Mutating a nanobody against a WG repeat-containing protein

The target is a WG repeat-containing protein from Methylobacteriaceae.

Target sequence: MSREIVRDRAGRVLGWYEDNGISGRINARDASGRWIGFYDKKLNETRDPGGRLLAKGNVLPSLIFRP

Starting nanobody, numbered sequentially along the chain: QVQLQESGGGLVQPGSSLRLSCAASGFTFSEYNMHWVRQAPGKGPEWVSSINNKGDITNYATSVKGRFSISRDNPSKTLYLQMNSLRPEDSAVYYCARMPPYLEFDPDDGGKYRGQGTQVTVSS

Here is the predicted structure of the unmutated complex.
Amino acid sequence: MSREIVRDRAGRVLGWYEDNGISGRINARDASGRWIGFYDKKLNETRDPGGRLLAKGNVLPSLIFRP
Amino acid sequence: QVQLQESGGGLVQPGSSLRLSCAASGFTFSEYNMHWVRQAPGKGPEWVSSINNKGDITNYATSVKGRFSISRDNPSKTLYLQMNSLRPEDSAVYYCARMPPYLEFDPDDGGKYRGQGTQVTVSS
């Protein structure tokens, strides 16, 4: 399990990325640990938790860096 | 180590254009996806745009799509954001960011790989 914590400039946790090395996905979670979407490495696509296509490419930052 | 330096901001009128630059050093720039993130006073950081390592896949926040264009020049290790038809709500400090490859955990990645930012102020 690999995890990358995303912080604002004040050091506050905004969320994180997770990769278990098995699913071929990178998951995004918000600061409370809620699953908010994933990036599919094989398809090169970012999707929401329901599987809806959000974008071609990795735009997981769009799920974490929200106003 | 890893350094990012943003430039090109300024005070402009609504409808104006600006081109932001981000000079990168201390890492193999051409291997990383890059992003622009902005932060207005009293708000959290907002994702603006992303570009993949080759530069052939770009994505934009709905609020800027059609007005902003992200690009990169890998030989010069520079990321760009062309901002057209600027609006007062685009006023913010703009930061470039390297998205870490999630393939290996590196405790120095994350939000530490943003520069000092460049101020964009759109005001009549």

Every structure here is predicted, and every verdict on binding is computed from those structures, not measured.

Round 1 makes P101N and L103Q in the binder's CDR3 loop, where neither Pro101 nor Leu103 has a lasting contact with the target. The variant comes out behind the starting design in the prediction. The new amides find no steady partner, and binder Arg114 now lies near target Arg9, a pairing of positive charges that may contribute to the loss.

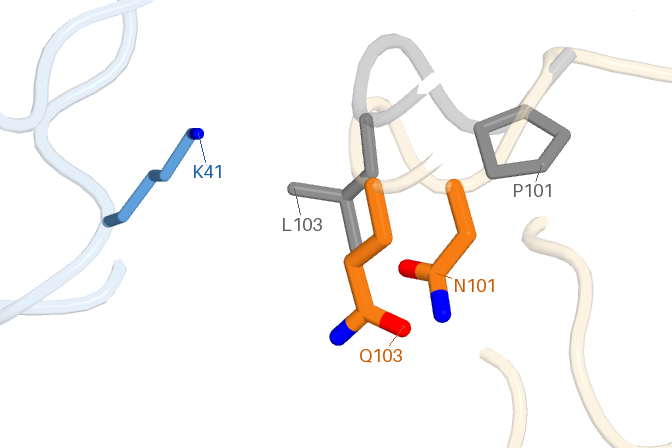
P101N and L103Q near target Lys41, with old side chains gray, new ones orange and the target residue blue. Dashes in these pictures mark polar contacts in a single prediction; the text goes by what most predictions agree on, which may be fewer bonds.

Round 2 tries I57V and N59Q in CDR2. Binder Ile57 rests against target Lys56, while Asn59 hydrogen-bonds to that lysine's backbone and touches target Val59. The prediction puts this pair far behind. No reliable binding arrangement emerges, perhaps because the longer glutamine misplaces its amide or the shorter valine gives up contact.

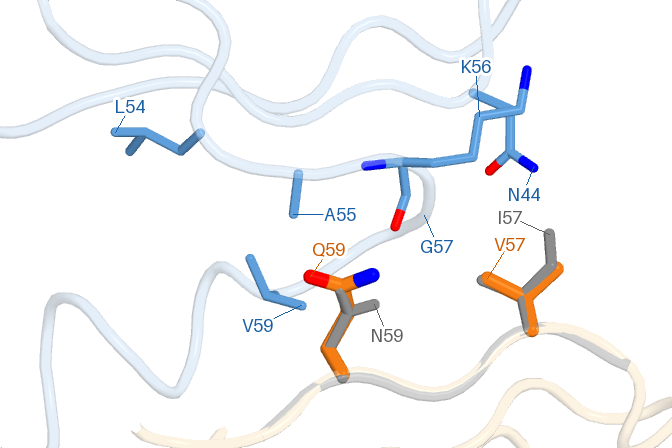
I57V and N59Q overlaid on the earlier pose, near target Lys56, Gly57 and Val59.

Round 3 combines N59H, F105L and G111Y. Binder Asn59 holds the backbone of target Lys56, Phe105 leans on target Glu4, and Gly111 has no regular partner. This design comes out far behind and cannot be placed confidently on the target. Losing the asparagine's hydrogen bond is one possible cause, but the mutations cannot be separated.

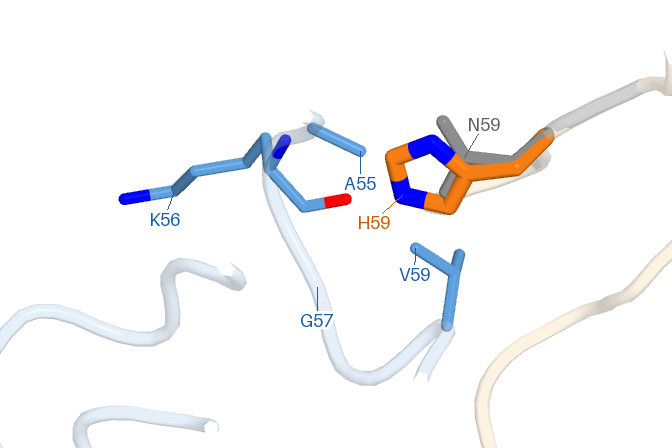
N59H overlaid on the earlier pose, beside target Lys56 and Val59.

Round 4 makes M99D, P100G and Y102I in CDR3. Met99 lies against target Asn58 and Pro61, and Pro100 and Tyr102 both meet target Glu4. In the prediction, the variant falls behind. Binder Asp99 hydrogen-bonds to Asn58 and Ile102 still reaches Glu4, but Gly100 is disengaged and Gly115 loses its backbone bond to target Arg9. A short, charged aspartate probably replaces methionine's nonpolar packing poorly.

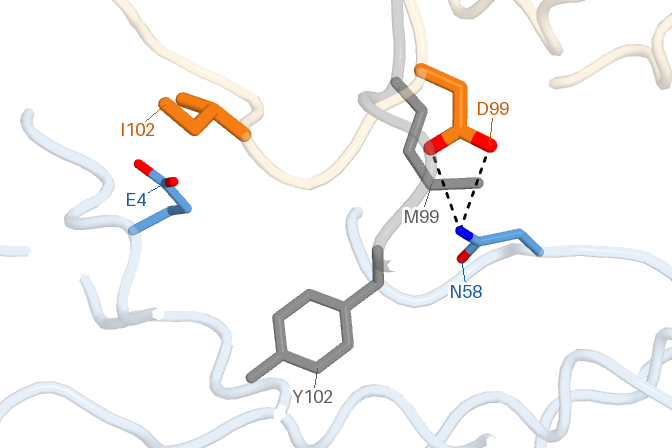
M99D and Y102I with target Glu4 and Asn58, the old binder overlaid on the new pose.

Round 5 tests H35A in CDR1, where His35 sits against Pro61 of a target helix. The result comes out far behind, with no dependable pose. Alanine is presumably too small to fill the space the histidine ring occupies.

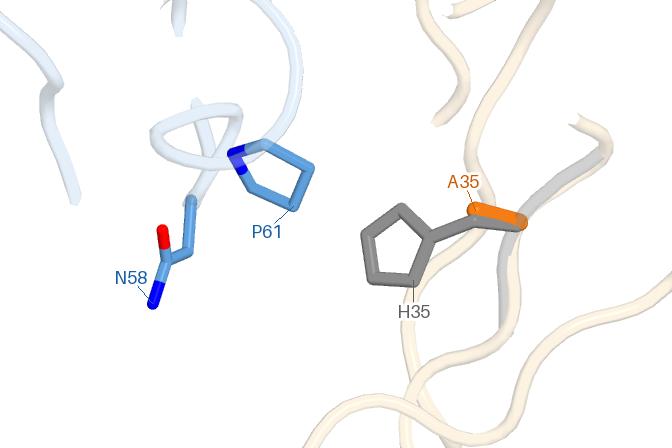
H35A overlaid on the earlier pose, near target Asn58 and Pro61.

Round 6 applies L103Q alone, replacing a binder leucine with no steady hold on the target. It lands far behind in the prediction, and its placement is uncertain. The contacts do not explain this. The milder loss in round 1 suggests that the effect depends on neighboring loop residues.

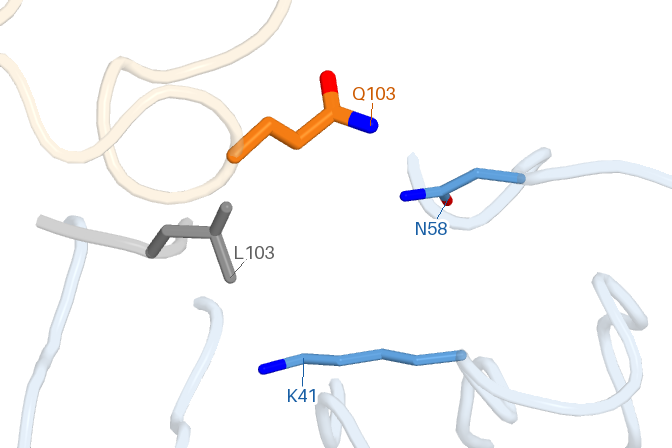
L103Q overlaid on the earlier pose, with target Lys41 and Asn58.

Round 7 brings P100G, Y102E and D108S to CDR3. Pro100 and Tyr102 contact target Glu4, whereas Asp108 has no consistent partner. The variant comes out about level, so the starting design stays. Binder Gly100 bonds to Glu4 through its backbone, Glu102 lets go, and Ser108 grazes target Ile5. Binder Met99 also reaches target Tyr17, and Gly110 pairs backbones with Ile5. Gains and losses may cancel.

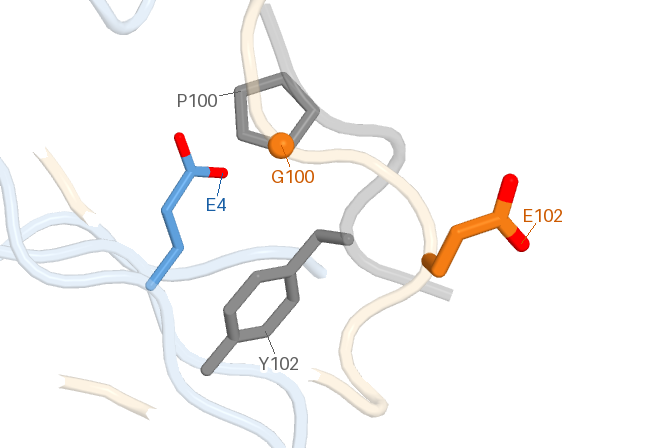
P100G and Y102E near target Glu4, the old binder overlaid on the new pose.

Round 8 pairs N59V with P100S. Binder Asn59 engages target Lys56 and Val59, and Pro100 touches target Glu4. Here the prediction leaves the variant far behind, without a trustworthy pose. Valine cannot make a side-chain hydrogen bond, and rounds 2 and 3 also point to a need for asparagine, though none of these rounds changes it alone.

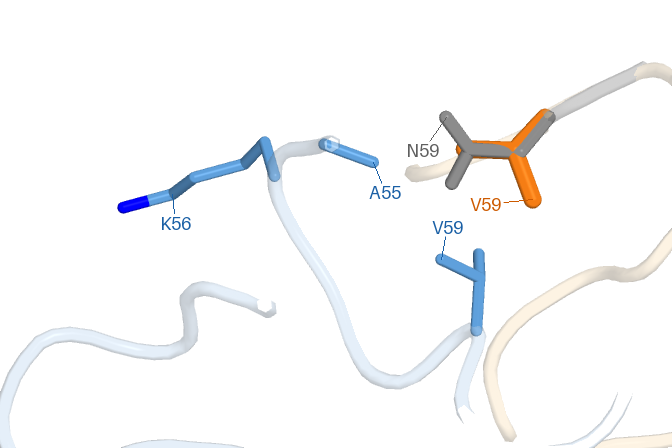
Binder N59V overlaid on the earlier pose, beside target Ala55, Lys56 and Val59.

Round 9 makes G110A at a CDR3 glycine that has no stable target contact in the starting design. This variant comes out far behind, and no convincing complex forms. No lost contact accounts for it, although the added methyl group may restrict the shapes open to this version of the loop.

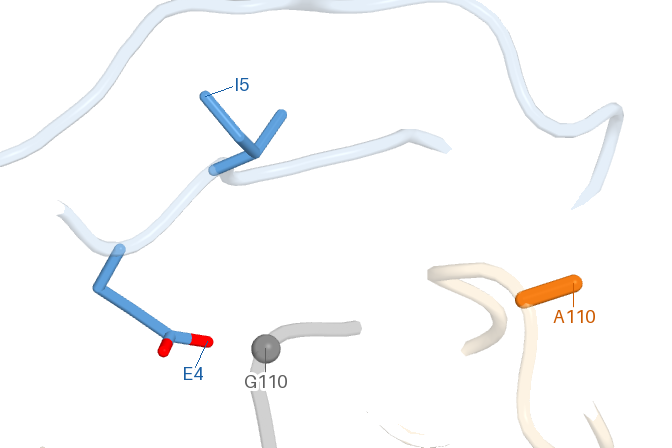
G110A overlaid on the earlier pose, near target Glu4 and Ile5.

Round 10 joins P100G, Y102G and L103Q. Binder Pro100 and Tyr102 rest on target Glu4, and Leu103 lacks a steady partner. The combination comes out ahead in the prediction and becomes the best design so far. Neither glycine holds the target and Gln103 only brushes target Ile26, but binder Met99 gains contact with target Tyr17. Since L103Q alone does badly, the glycines together appear to make the difference, perhaps by letting the loop resettle.

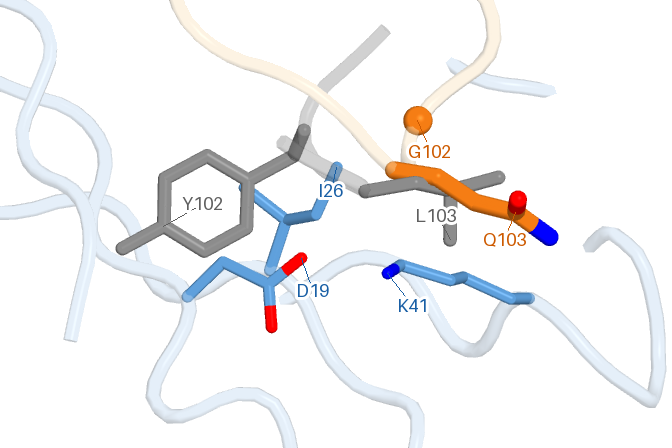
Y102G and L103Q with target Asp19, Ile26 and Lys41, the old binder overlaid on the new pose.

Round 11 adds F105Y and Y113N to that design. Binder Phe105 now nestles among target Ser2, Arg3, Glu4, Tyr17, Glu18, Asp19 and Ile26, while Tyr113 meets target Phe65. The pair comes out behind. Tyr105 lies against target Ile5 instead, Asn113 only skims Glu4, and binder Pro45 loses contact with target Asp8. The added hydroxyl may not fit the phenylalanine's site, and removing the ring at 113 may also cost packing.

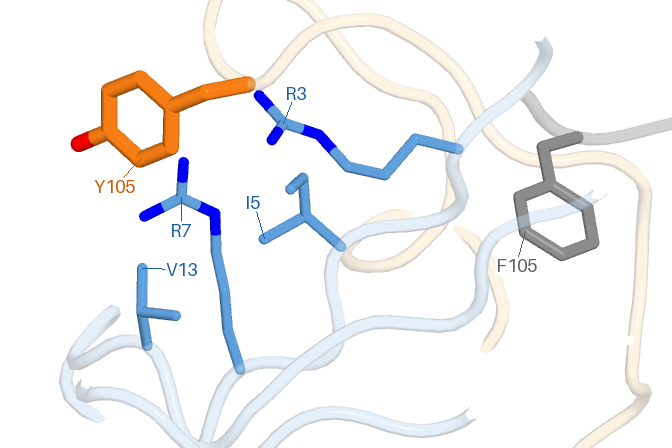
F105Y with target Arg3, Ile5 and Arg7, the old binder overlaid on the new pose.

Round 12 tests M99W, at a binder methionine surrounded by target Tyr17, Asn58, Leu60 and Pro61. Tryptophan comes out far behind in the prediction, leaving no reliable pose. Its rigid double ring is probably too bulky for a space that flexible methionine can follow.

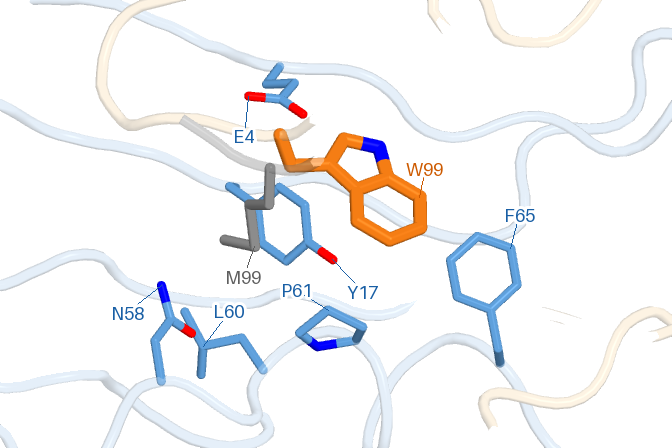
M99W among target Tyr17, Asn58, Leu60 and Pro61.

Round 13 makes K54E in CDR2 and P101N in CDR3, and neither old residue contacts the target consistently. The prediction places the variant ahead, and both mutations are carried forward. Glu54 remains unengaged, while Asn101 lightly touches target Asp19, Ile26 and Lys41. Such faint contacts explain little. Releasing the proline's backbone constraint could help, as could the change in charge.

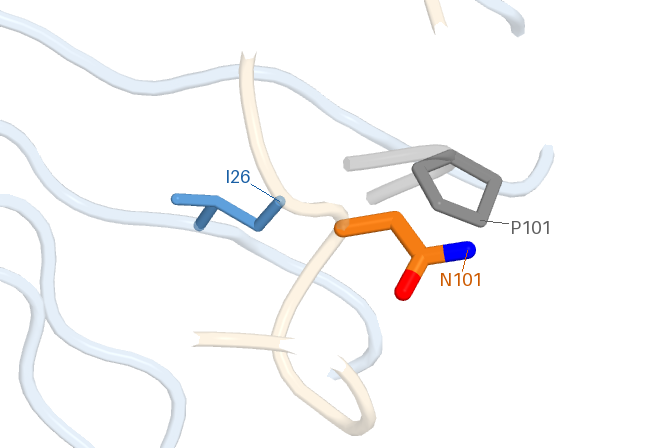
P101N beside target Ile26.

Round 14 tries K112G, removing a CDR3 lysine with no regular target partner. It comes out ahead and gives a new best design so far. Gly112 merely grazes target Arg7, but neighboring binder Tyr113 gains hydrogen bonding with target Arg9, involving the backbone of each. Glycine may let its neighbor settle closer, and removing a positive charge near these arginines may ease repulsion.

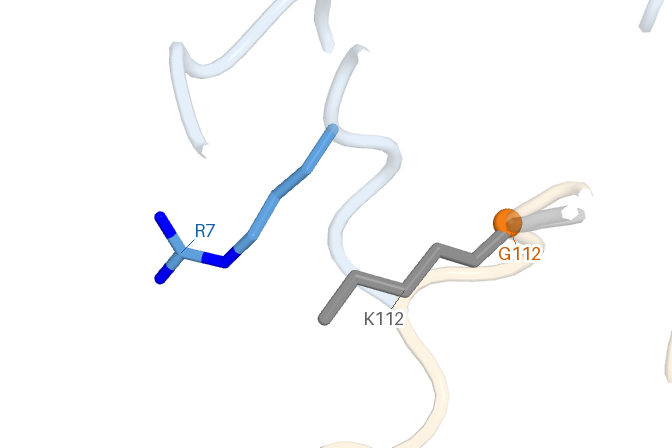
K112G beside target Arg7.

Round 15 combines I57L, D106R and G110S. Binder Ile57 touches target Lys56, the Asp106 backbone bonds to target Glu4, and Gly110 pairs backbones with target Ile5. The prediction has the variant roughly level, and the mutations are not kept. Leu57 preserves its contact, Arg106 disengages, and Ser110 only brushes the target strand. Binder Asp109 gains contact with Glu4, while His35 leaves target Phe65 and the Tyr113 backbone loses its bond to target Arg9. The contacts do not show why these losses cost so little.

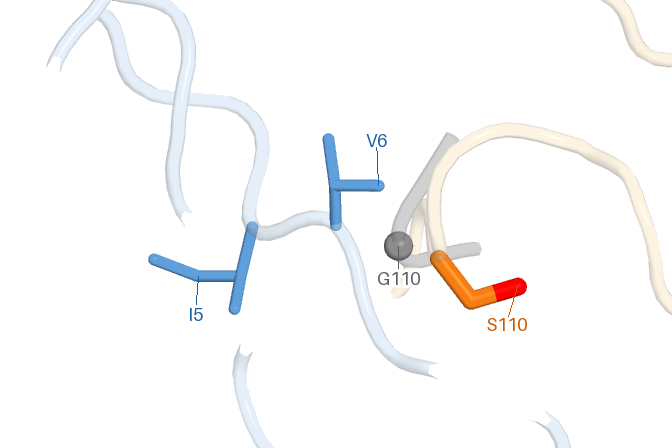
G110S near target Ile5 and Val6.

Round 16 makes F105Y and G111R. Binder Phe105 sits in its site around target Glu4, Tyr17 and Ile26, and Gly111 shares a backbone hydrogen bond with target Ile5. This variant comes out behind the best design so far. Tyr105 has no steady contact, Arg111 bonds to the backbone of target Arg9 instead, and binder His35 loses target Phe65. As in round 11, tyrosine leaves the site, which suggests a poor fit, though lost backbone pairing may matter too.

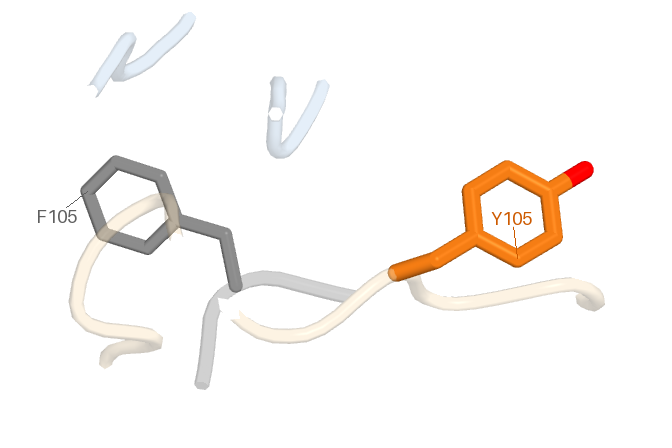
F105Y, the old binder overlaid on the new pose, with no target residue near enough to draw.

Round 17 pairs N33Q in CDR1 with M99A. Binder Asn33 just reaches target Asn58, while Met99 fills the space between target Tyr17, Asn58, Leu60 and Pro61. In the prediction, the design ends up far behind. Gln33 lies against Asn58 and bonds to its backbone, but Ala99 holds nothing. Binder Phe105 also loses target Glu4 and Tyr17, and His35 loses target Phe65. The new bond apparently cannot make up for the missing methionine.

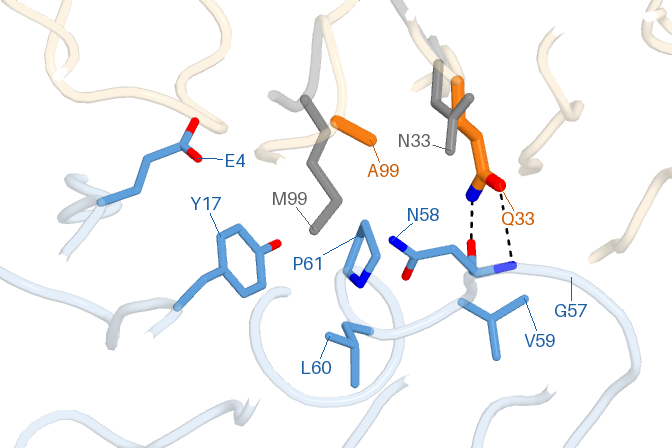
N33Q and M99A with target Tyr17, Asn58, Leu60 and Pro61.

Round 18 introduces N101P, G102T and G111K. Binder Asn101 skims target Ile26 and Lys41, and the backbones of Gly102 and Gly111 bond to target Ser2 and Ile5, respectively. The trio comes out far behind. Those bonds give way to glancing contacts: Pro101 with target Glu4, Thr102 with target Ile26 and Tyr39, and Lys111 with target Arg7. Binder Tyr113 also loses its hydrogen bonding with target Arg9. A stiffer loop probably follows the target's surface less well.

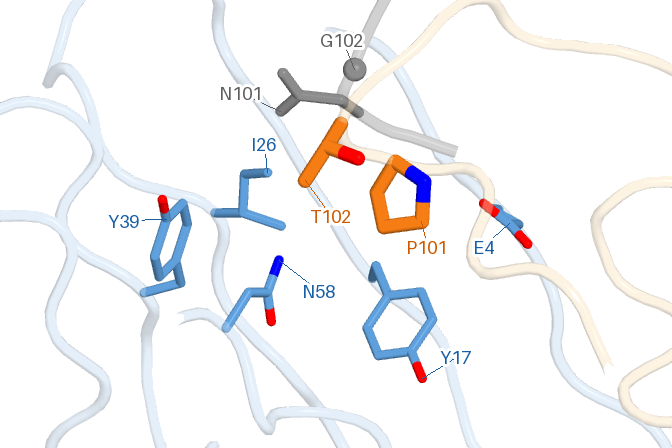
N101P and G102T with target Glu4, Ile26 and Tyr39, the old binder overlaid on the new pose.

The best design overall is the one from round 14, carrying K54E, P100G, P101N, Y102G, L103Q and K112G. It comes out far ahead of the start in the prediction, with a confidently modelled interface.

Final sequence: QVQLQESGGGLVQPGSSLRLSCAASGFTFSEYNMHWVRQAPGKGPEWVSSINNEGDITNYATSVKGRFSISRDNPSKTLYLQMNSLRPEDSAVYYCARMGNGQEFDPDDGGGYRGQGTQVTVSS

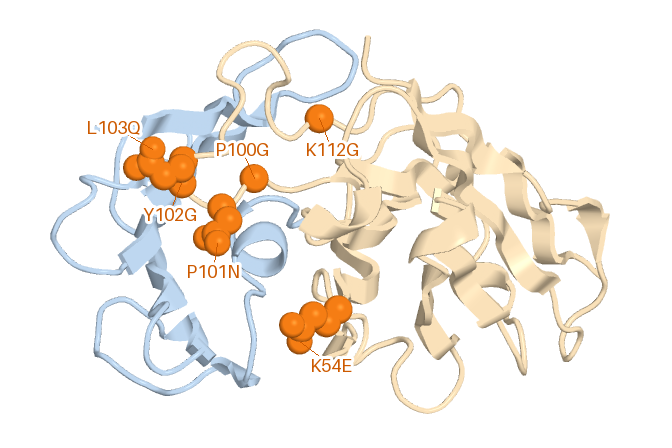
The whole final complex, with the target pale blue, the binder pale orange and side chains that differ from the start as orange spheres.

The predictions favor a binder that covers the target's short helix and nearby Phe65 with nonpolar and ring-shaped side chains. Binder Val37, Pro45 and Trp47 do this from the framework, though no round tests them. His35 should keep its ring against target Pro61, and position 99 does best with a long, flexible methionine, ahead of designs with tryptophan, alanine or aspartate. In CDR2, the favored residues are Asn59, bonding to the backbone of target Lys56, and an aliphatic side chain at 57, where leucine appears tolerable.

Along the target's strands, the predictions favor a pliable CDR3, with glycines at 100, 102 and 112 and no proline at 101, although only K112G shows its benefit in isolation. Such a loop sets Phe105 against target Glu4, Tyr17 and Ile26, pairs Gly110 and Gly111 with the backbone of target Ile5, and brings Tyr113 to target Arg9 and Phe65. Designs with tyrosine at 105, a large side chain at 111 or asparagine at 113 all fall behind, always alongside other mutations. Even loop positions without a steady contact call for care, since L103Q and G110A each sharply weaken predicted binding in the starting loop.